Substitutions in an antibody Fv against an Enterobacterales regulatory protein

Target, a regulatory protein from Enterobacterales (possibly one domain of it): MMSNDSIINTTLIDMKFICERLGMTDKWIYKLIQDGRFPKPIKLGRSSKWKLSEVDQWLQDQIIASRGS

Starting Fv: VH: QVQLVQSGAEVKKPGASVKVSCKASGYTFTDYNMHWVRQAPGQGLEWMGTIVVFLDMANYAQKFQGRVSMTRDTSTSTVYMELSSLRYEDTAVYYCARGLLSLLLFLRLGSGGGLHYWGQGTLVTVSS VL: QSVLTQPASVSGSPGQSITISCTGTSSDVGDLSLVSWYQQHPGKAPKLMIYEVSKRPSGVSSRFSGSKSGNTASLTISGLQAEDEADYYCFSLWSSDGWVFGGGTKLTVL

Modelled complex:
């Protein structure tokens, strides 16, 4: 049985999944990528995918930064 | 226990602005988004937008783009919704609502997108 | 008005089952994988009854169930009771601009 950490490390997600869960638009995400402020996608042909682990870590870091100044 | 307590009823003239507050308690404020939903008398529910609290950035329904601003103050755990250029049809009860799960859990589990916690509502009346 | 179409009203007798539909009306609509359902009694805030198509939050009776097929989501209430008389709304991510509520359905218990 895979652990939660193993599932997070092996799961790929797409832009729709990210936007639905975070309440953000794809335009926001692409702008953040352009500015170097969001994980770069893995290109699989024409598809863009992200490791769930990288988006998860990004979110944790952003939330921590939003609390601390 | 999670609570969302909104500011009191307001009466405004056409062309004015209104700013409604929603003070959150009982959870880690920056871990969750907040939605704003309104309901005109005798009408259905209408989603106005979502503020991504940790970013202080919002996604608005197209109908309200240009007239609505959603912000937050992390020091008071409060979100705000400001609606400008008020019209008679903006008379409604305005609700804040929070999702069931934190953003992190929503991301990890892939489920939990329902609006589980609601404020008591704020009546805004636009009349001359 | 809404891209999510619900019947304006439905009715049933105590003990019966009823189903309320929520149908996407645009060719560029999303799927209903995140649809949620809300019950609203007069003068009260909405209450979450179903989320993510078919999941019930703690404290919601198993008489309430949800499903989807194609671009239609359904809320089913079995063993209908007088207190189920209320307005019911579906809510989903349905356009690139964000979330949308269905127009609402008034349930009358005869």
């Amino acid at each position: 049985m895979m652990s939660n950490d193993s599932i997070i490390n092996t799961t790929l997600i797409d832009m729709k999944f990210i936007c639905e869960r975070l309440g953000m638009t794809d335009k926001w995400i692409y702008k953040l990528i352009q500015d170097g402020r969001f994980p770069k996608p893995i290109k699989l042909g024409r598809s863009s995918k992200w490791k769930l682990s990288e988006v998860d870590q990004w979110l944790q870091d952003q939330i921590i930064a939003s609390r601390g100044s | 226990q999670v609570q969302l307590v909104q500011s009191g009823a307001e009466v405004k003239k056409p062309g004015a602005s209104v700013k409604v507050s929603c003070k959150a308690s009982g959870y880690t404020f920056t871990d969750y988004n907040m939605h704003w939903v309104r309901q005109a008398p005798g009408q259905g529910l209408e989603w106005m937008g979502t503020i991504v609290v940790f970013l202080d950035m919002a996604n608005y329904a197209q109908k309200f783009q240009g007239r609505v601003s959603m912000t937050r103050d992390t020091s008071t755990s409060t979100v705000y919704m400001e609606l400008s250029s008020l019209r008679y049809e903006d008379t409604a009860v305005y609700y804040c609502a929070r999702g069931l799960l934190s953003l992190l859990l929503f991301l990890r589990l892939g489920s939990g997108g329902g609006l589980h916690y609601w404020g008591q509502g704020t009546l805004v009346t636009v009349s001359s | 008005q809404s891209v999510l179409t619900q019947p304006a009203s439905v009715s049933g007798s105590p003990g019966q089952s009823i189903t309320i539909s929520c149908t996407g009306t645009s060719s560029d609509v999303g799927d209903l994988s995140l649809v949620s359902w809300y019950q609203q009694h007069p003068g009260k805030a909405p209450k979450l009854m179903i989320y993510e198509v078919s999941k019930r939050p703690s404290g919601v009776s198993s008489r309430f169930s949800g499903s989807k097929s194609g671009n239609t989501a359904s809320l089913t209430i079995s063993g209908l009771q007088a207190e189920d008389e209320a307005d019911y709304y579906c809510f989903s991510l349905w356009s690139s601009d964000g979330w949308v509520f269905g127009g609402g359905t008034k349930l009358t218990v005869l």

The site is mostly helical. Target residues carry no prefix, H: and L: mark the antibody's heavy and light chains, and numbering is sequential along each chain. CDR-H2 lies against M24, T25, W28 and the helix face from W58 to I63. CDR-H3 covers F17, R21, L22 and the stretch from L52 to Q60, while the light chain meets E20 and R21. All structures and binding effects here are predicted by computation, and none has been measured.

Each mutant is made from and compared with the parent sequence, the best design up to that point.

Mutant 1 combines H:D31N in CDR-H1 with H:F54Y in CDR-H2. H:D31 forms a salt bridge with R67, and H:F54 rests on W58, L59, Q62 and I63. The mutant is a far poorer predicted binder and is dropped. It cannot be placed reliably on the target. Losing the charge pair or pushing a hydroxyl into a largely nonpolar patch could each be responsible.

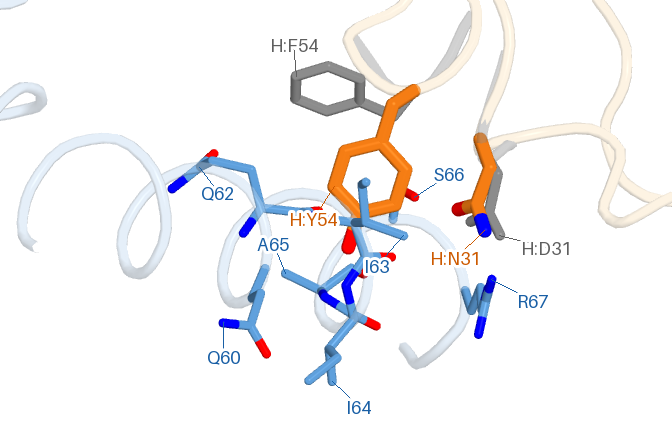
H:F54Y and H:D31N laid onto the parent pose near Q62, I63 and R67, with old side chains gray, new ones orange and target residues blue. Throughout, dashed lines are the polar contacts of just the one model drawn; the text counts only contacts that most of the models share.

Mutant 2 carries H:N33V in CDR-H1 and H:N59I in CDR-H2. H:N33 hydrogen-bonds to the L22 backbone, and H:N59 touches T25. The pair is computed to be strongly unfavorable and is not kept. No dependable binding mode emerges. Neither new side chain can form hydrogen bonds, which suggests that this stretch of the target needs a polar partner at one or both positions.

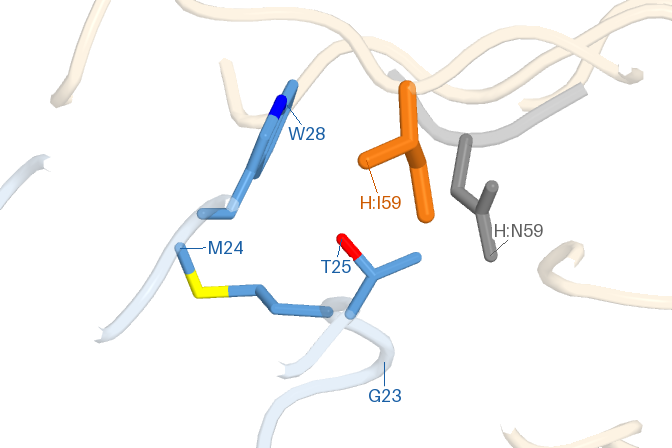
H:N59I beside G23, M24, T25 and W28.

Mutant 3 pairs H:F106L in CDR-H3 with L:L34Y in CDR-L1. Both original residues lie against R21, and L:L34 also meets E20. Predicted binding is about the same, so the parent sequence stands. The H:L106 backbone and L:Y34 hydrogen-bond to R21, and the E20 contact persists. H:L107 gains R21 and L22 but leaves F17. The new bonds may only repay the packing they replace.

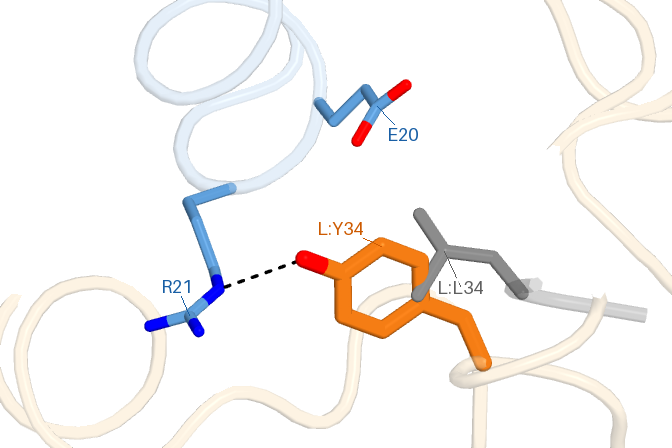
L:L34Y beside E20 and R21.

Mutant 4 changes CDR-H3 with H:L100D and H:F106Y. H:L100 has no consistent target contact, while H:F106 leans on R21. The substitutions are predicted to impair binding severely and are discarded. The complex is too uncertain to read contacts from. A charge at H:100 might disturb the loop's fold, although the tyrosine cannot be cleared of blame.

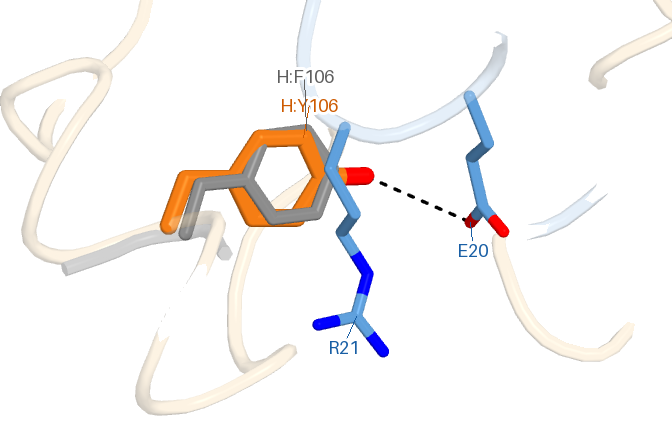
H:F106Y near E20 and R21.

Mutant 5 puts serines in CDR-H3, H:F106S and H:L109S. The phenylalanine contacts R21, and the leucine has no lasting partner on the target. This is a better predicted binder and becomes the parent sequence. H:S106 still touches R21, H:S109 stays free, and L:D31 comes near the like-charged E20. These contacts do not explain the gain; perhaps the loop benefits from shedding exposed hydrophobic bulk.

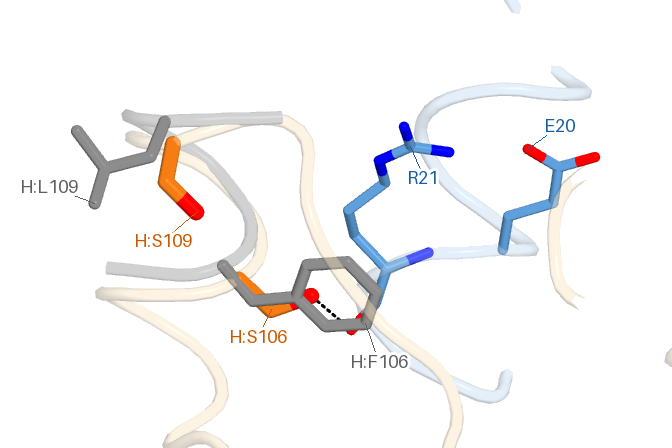
H:F106S and H:L109S with E20 and R21.

Mutant 6 has H:V52A in CDR-H2 and L:W99Y in CDR-L3. In the parent sequence, H:V52 sits against M24 and W28, and L:W99 makes no stable target contact. The pair is computed to be favorable, and both are carried forward. H:A52 keeps W28, L:Y99 reaches G23, and H:L55, H:L103 and H:R108 pick up W58, L59 and I8, respectively. Smaller side chains at one or both positions may let the target settle closer.

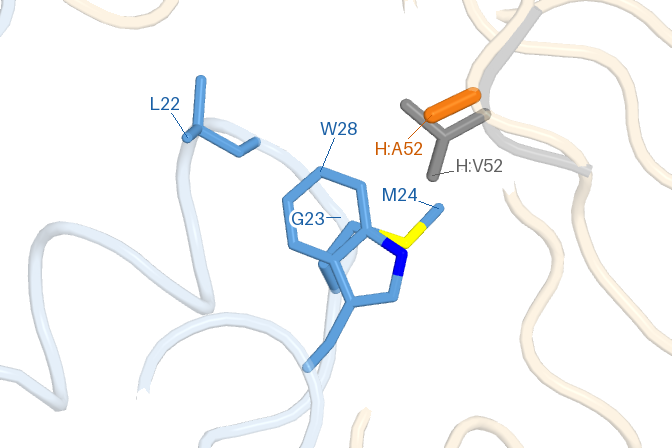
H:V52A among L22, G23, M24 and W28.

Mutant 7 introduces H:S111R in CDR-H3 and L:S95I in CDR-L3. H:S111 only grazes R21, and L:S95 has no regular contact. The substitutions are predicted to improve binding, and both join the parent sequence. H:R111 remains marginal, but L:I95 nestles against K16, C19 and D26 and forms a main-chain hydrogen bond with the D26 backbone. H:N59 also bonds to the T25 backbone, while H:R108 leaves I8. The isoleucine is the likelier contributor, since it covers previously unused surface.

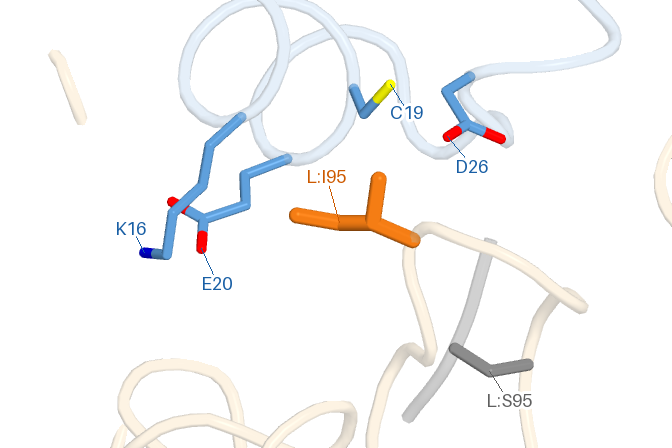
L:S95I near K16, C19, E20 and D26, with the old binder laid onto the new pose.

Mutant 8 combines H:L107I in CDR-H3 with L:S96N in CDR-L3. H:L107 contacts L52, V55, D56 and L59, and the L:S96 backbone hydrogen-bonds to K27. The computed effect is roughly neutral, and neither is retained. H:I107 trades L52 and V55 for R21 and L22, apparently an even exchange. L:N96 keeps the K27 bond, as is reasonable for a main-chain interaction.

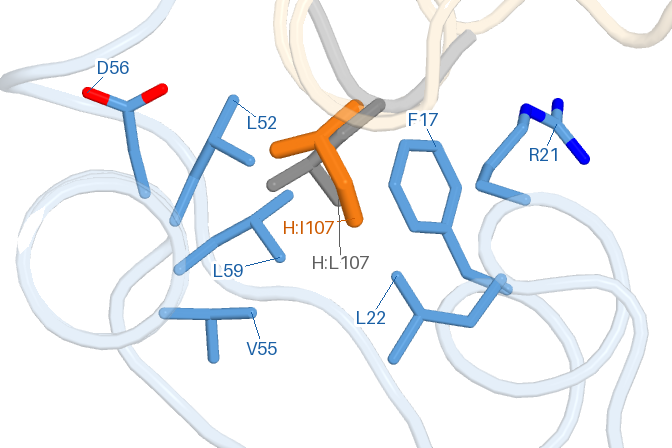
H:L107I among R21, L22, L52, V55, D56 and L59.

Mutant 9 alters neighbors in CDR-H3, H:G110S and H:R111S. The glycine backbone hydrogen-bonds to R21, which H:R111 only brushes. Predicted binding hardly moves, and the parent sequence is unchanged. H:S110 keeps just a glancing contact with R21, and H:S111 has no steady one. Neither that hydrogen bond nor the arginine at H:111 appears essential.

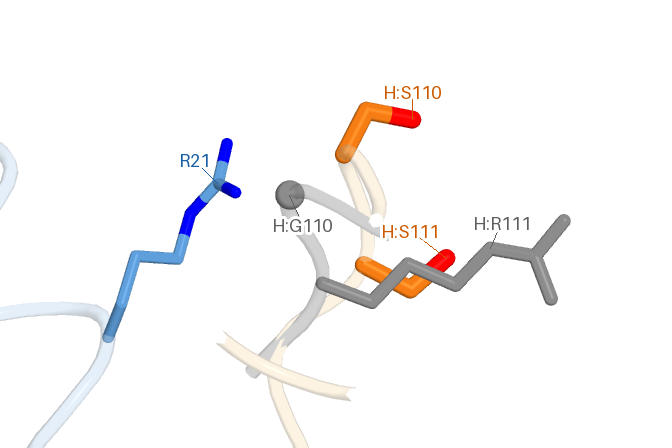
H:R111S and H:G110S beside R21.

Mutant 10 pairs H:G110S with L:I95S. H:G110 bonds to R21, and L:I95 engages K16, C19 and D26. The result is a much poorer predicted binder, which is set aside. H:S110 keeps the R21 bond and touches F17, but L:S95 disengages. The heavy chain also loses contacts from H:T50 to M24, H:L55 to W28 and H:N59 to the T25 backbone. Because mutant 9 tolerates H:G110S, loss of the isoleucine is the probable cause.

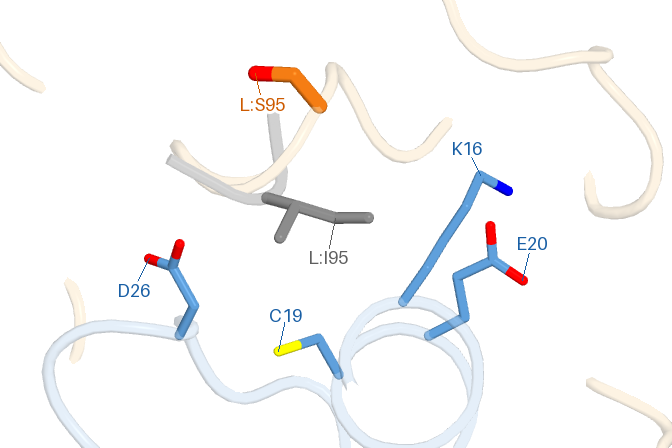
L:I95S near K16, C19, E20 and D26.

Mutant 11 carries H:G110L and, in CDR-L3, L:D97R. The glycine has its backbone bond to R21, and L:D97 skims T25 and K27. Together they are computed to be unfavorable and are not adopted. H:L110 holds the bond and adds I7 and F17, while L:R97 only skims T25. The same heavy-chain contacts with M24, T25 and W28 disappear. Either the added bulk or the charge reversal near K27 may shift the target away from CDR-H2.

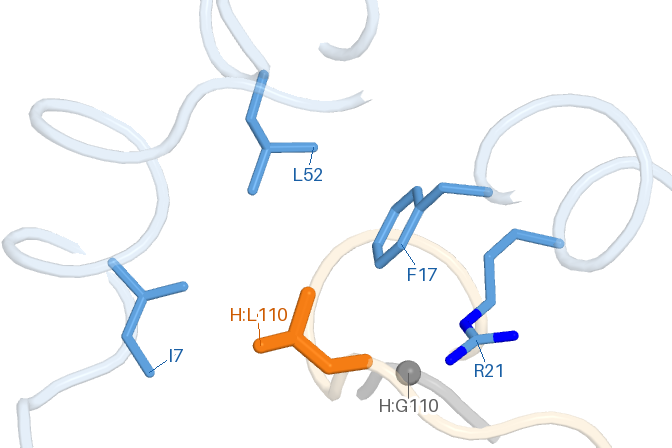
H:G110L among I7, F17, R21 and L52.

Mutant 12 has H:S106E and H:G110S. H:S106 now hydrogen-bonds to the R21 backbone, and H:G110 bonds to R21 through its own backbone. The pair is predicted to impair binding, so the parent sequence stays. H:E106 lies against R21 and bonds to it through the main chain, without a salt bridge, while H:S110 scarcely reaches it. Given mutant 9, the glutamate is the stronger suspect, possibly because it brings an unpaired charge near E20.

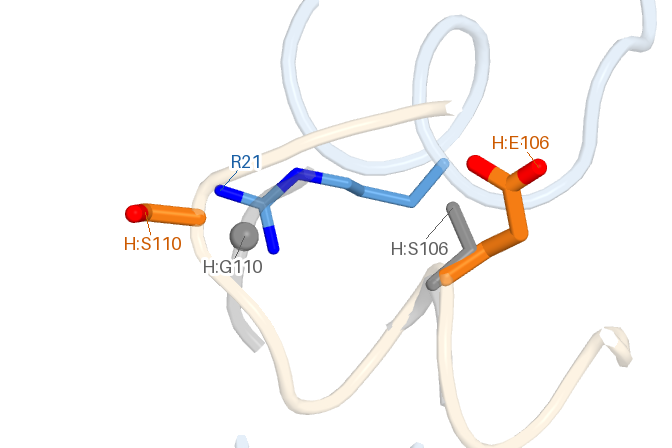
H:S106E and H:G110S beside R21.

Mutant 13 changes CDR-H2 with H:L55I and H:A58P. H:L55 touches W28, L32, W58 and Q62, and H:A58 is at the fringe of W28. It is a comparable predicted binder and is not carried forward. H:I55 keeps W28 and L32 and exchanges the others for R37. H:P58 stays peripheral, and H:N59 loses its bond to the T25 backbone. This patch seems to accept either aliphatic shape.

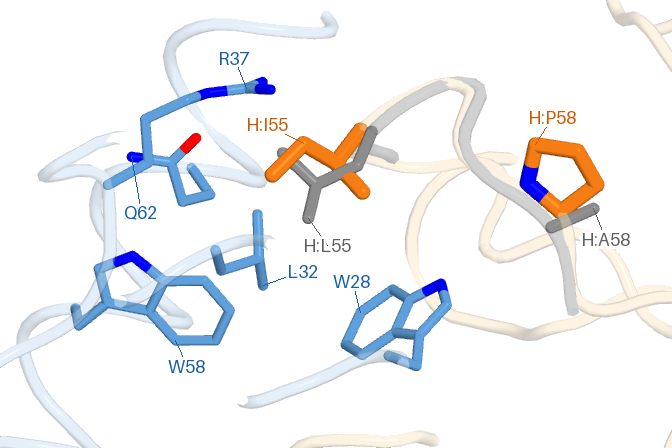
H:L55I and H:A58P with W28, L32, R37, W58 and Q62.

Mutant 14 combines H:L107M with L:Y99R. The leucine rests on L52, V55, D56 and L59, and the tyrosine on G23. The combination is computed to be highly unfavorable and is dropped. H:M107 still finds nonpolar partners in F17, L22, L52, V55 and L59, but L:R99 makes only faint contact with E20 and G23. H:T50 leaves M24, and H:A52 and H:L55 leave W28, although the H:A58 backbone gains a bond to it. The arginine is the likelier problem, as a flexible charged chain is a poor replacement for a ring lying on glycine.

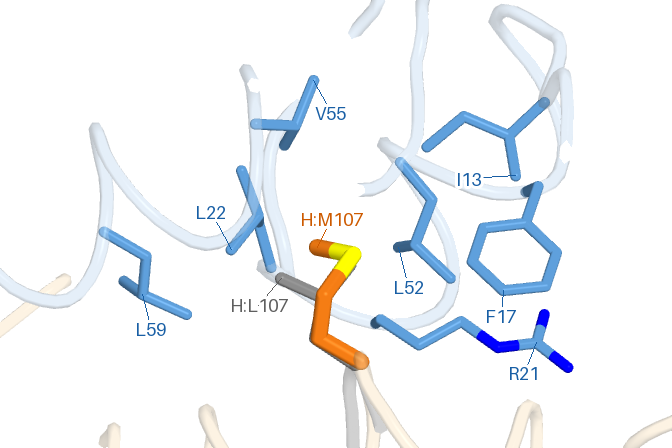
H:L107M among F17, L22, L52, V55 and L59.

Mutant 15 restores the starting CDR-L3 with L:I95S and L:Y99W. L:I95 covers K16, C19 and D26, and L:Y99 covers G23. This is a poorer predicted binder, and the parent sequence holds. L:W99 still reaches G23, but L:S95 merely grazes T25, and CDR-H2 again loses contacts with M24, T25 and W28, though H:F54 picks up M24. This also points to the isoleucine, while the milder drop than in mutant 10 suggests that the accompanying substitution matters.

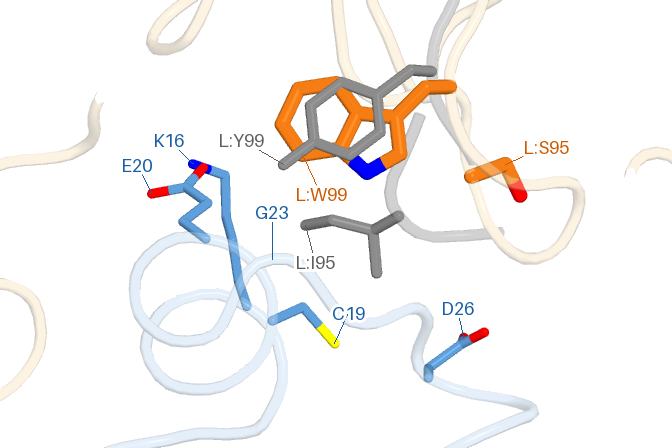
L:I95S and L:Y99W with K16, C19, E20, G23 and D26.

Mutant 16 introduces H:L103Q in CDR-H3 and L:L93P in CDR-L3. H:L103 sits against L22 and L59, while L:L93 lightly touches C19, E20 and M24. The substitutions are predicted to impair binding and are not kept. H:Q103 swaps its nonpolar contacts for a hydrogen bond to the R21 backbone, L:P93 meets E20, and CDR-H2 loses packing on M24 and W28. Glutamine probably suits the target's leucines poorly, though proline may also reshape CDR-L3.

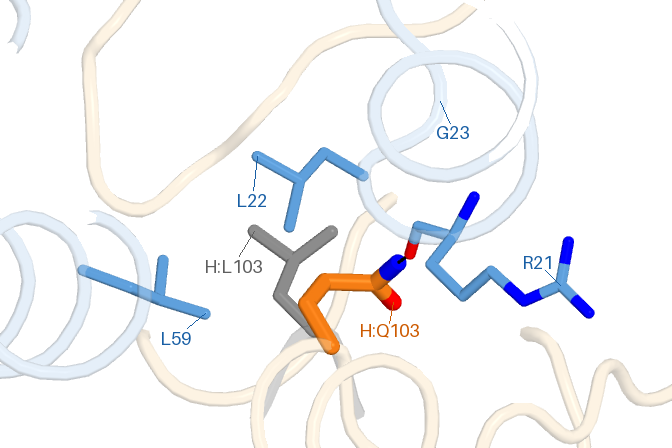
H:L103Q near R21, L22, G23 and L59.

Mutant 17 pairs H:T50A in CDR-H2 with H:L104R in CDR-H3. H:T50 contacts M24, and H:L104 lies along L59, Q60 and I63. The pair is computed to be unfavorable and is discarded. H:R104 gains a salt bridge with D56 and a hydrogen bond to Q60 but gives up I63. H:A50 falls short of the target, H:N59 loses its T25 backbone bond, and H:L103 leaves L59. The new polar interactions apparently do not make up for these losses.

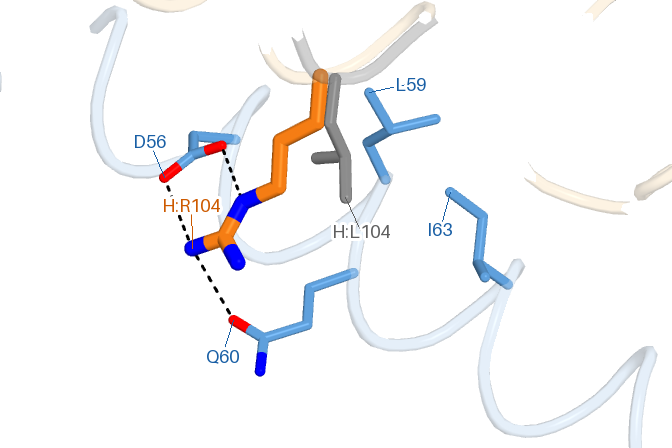
H:L104R beside D56, L59, Q60 and I63.

The best design overall is mutant 7, which carries H:V52A, H:F106S, H:L109S, H:S111R, L:S95I and L:W99Y. It is a far better predicted binder than the starting Fv, and its interface is modelled with confidence.

Final Fv: VH: QVQLVQSGAEVKKPGASVKVSCKASGYTFTDYNMHWVRQAPGQGLEWMGTIAVFLDMANYAQKFQGRVSMTRDTSTSTVYMELSSLRYEDTAVYYCARGLLSLLLSLRSGRGGGLHYWGQGTLVTVSS VL: QSVLTQPASVSGSPGQSITISCTGTSSDVGDLSLVSWYQQHPGKAPKLMIYEVSKRPSGVSSRFSGSKSGNTASLTISGLQAEDEADYYCFSLWISDGYVFGGGTKLTVL

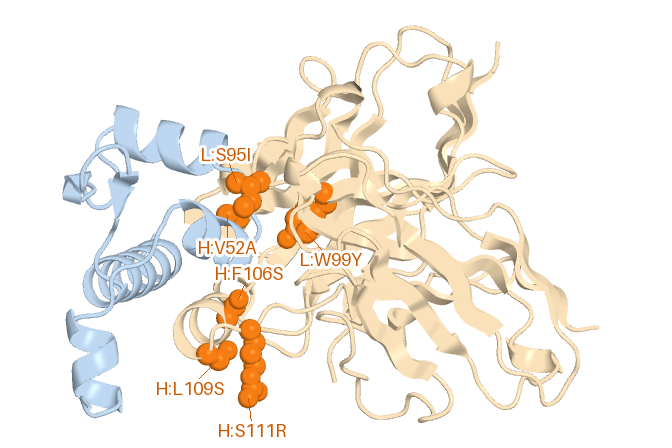
The whole final complex, with the target pale blue, the binder pale orange and side chains that differ from the start as orange spheres.

For this target, the predictions favor nonpolar cover of the helix around L59, supplied by H:F54, H:L103, H:L104 and an aliphatic residue at H:107, with H:R108 pairing with D56 alongside. Around M24 and W28, they favor H:T50, a small residue at H:52 and an aliphatic one at H:55, next to H:M57. The asparagines H:N33 and H:N59 provide hydrogen bonds to the L22 and T25 backbone. On the light chain, the best-supported preference is L:I95 against K16, C19 and D26, joined by a tyrosine at L:99 over G23. Near R21, serine suits H:106 and glycine suffices at H:110, while H:111 seems to matter little.

The predictions disfavor mutants that put charge at H:100, H:106 or L:99, make H:103 or H:104 polar, make both asparagines hydrophobic, or alter H:D31 and H:F54 together. These cautions come from paired substitutions, so blame on any single residue is an inference. Added contacts alone are a poor guide, since several poorer predicted binders gain new ones while loosening the hold of CDR-H2 on M24, T25 and W28.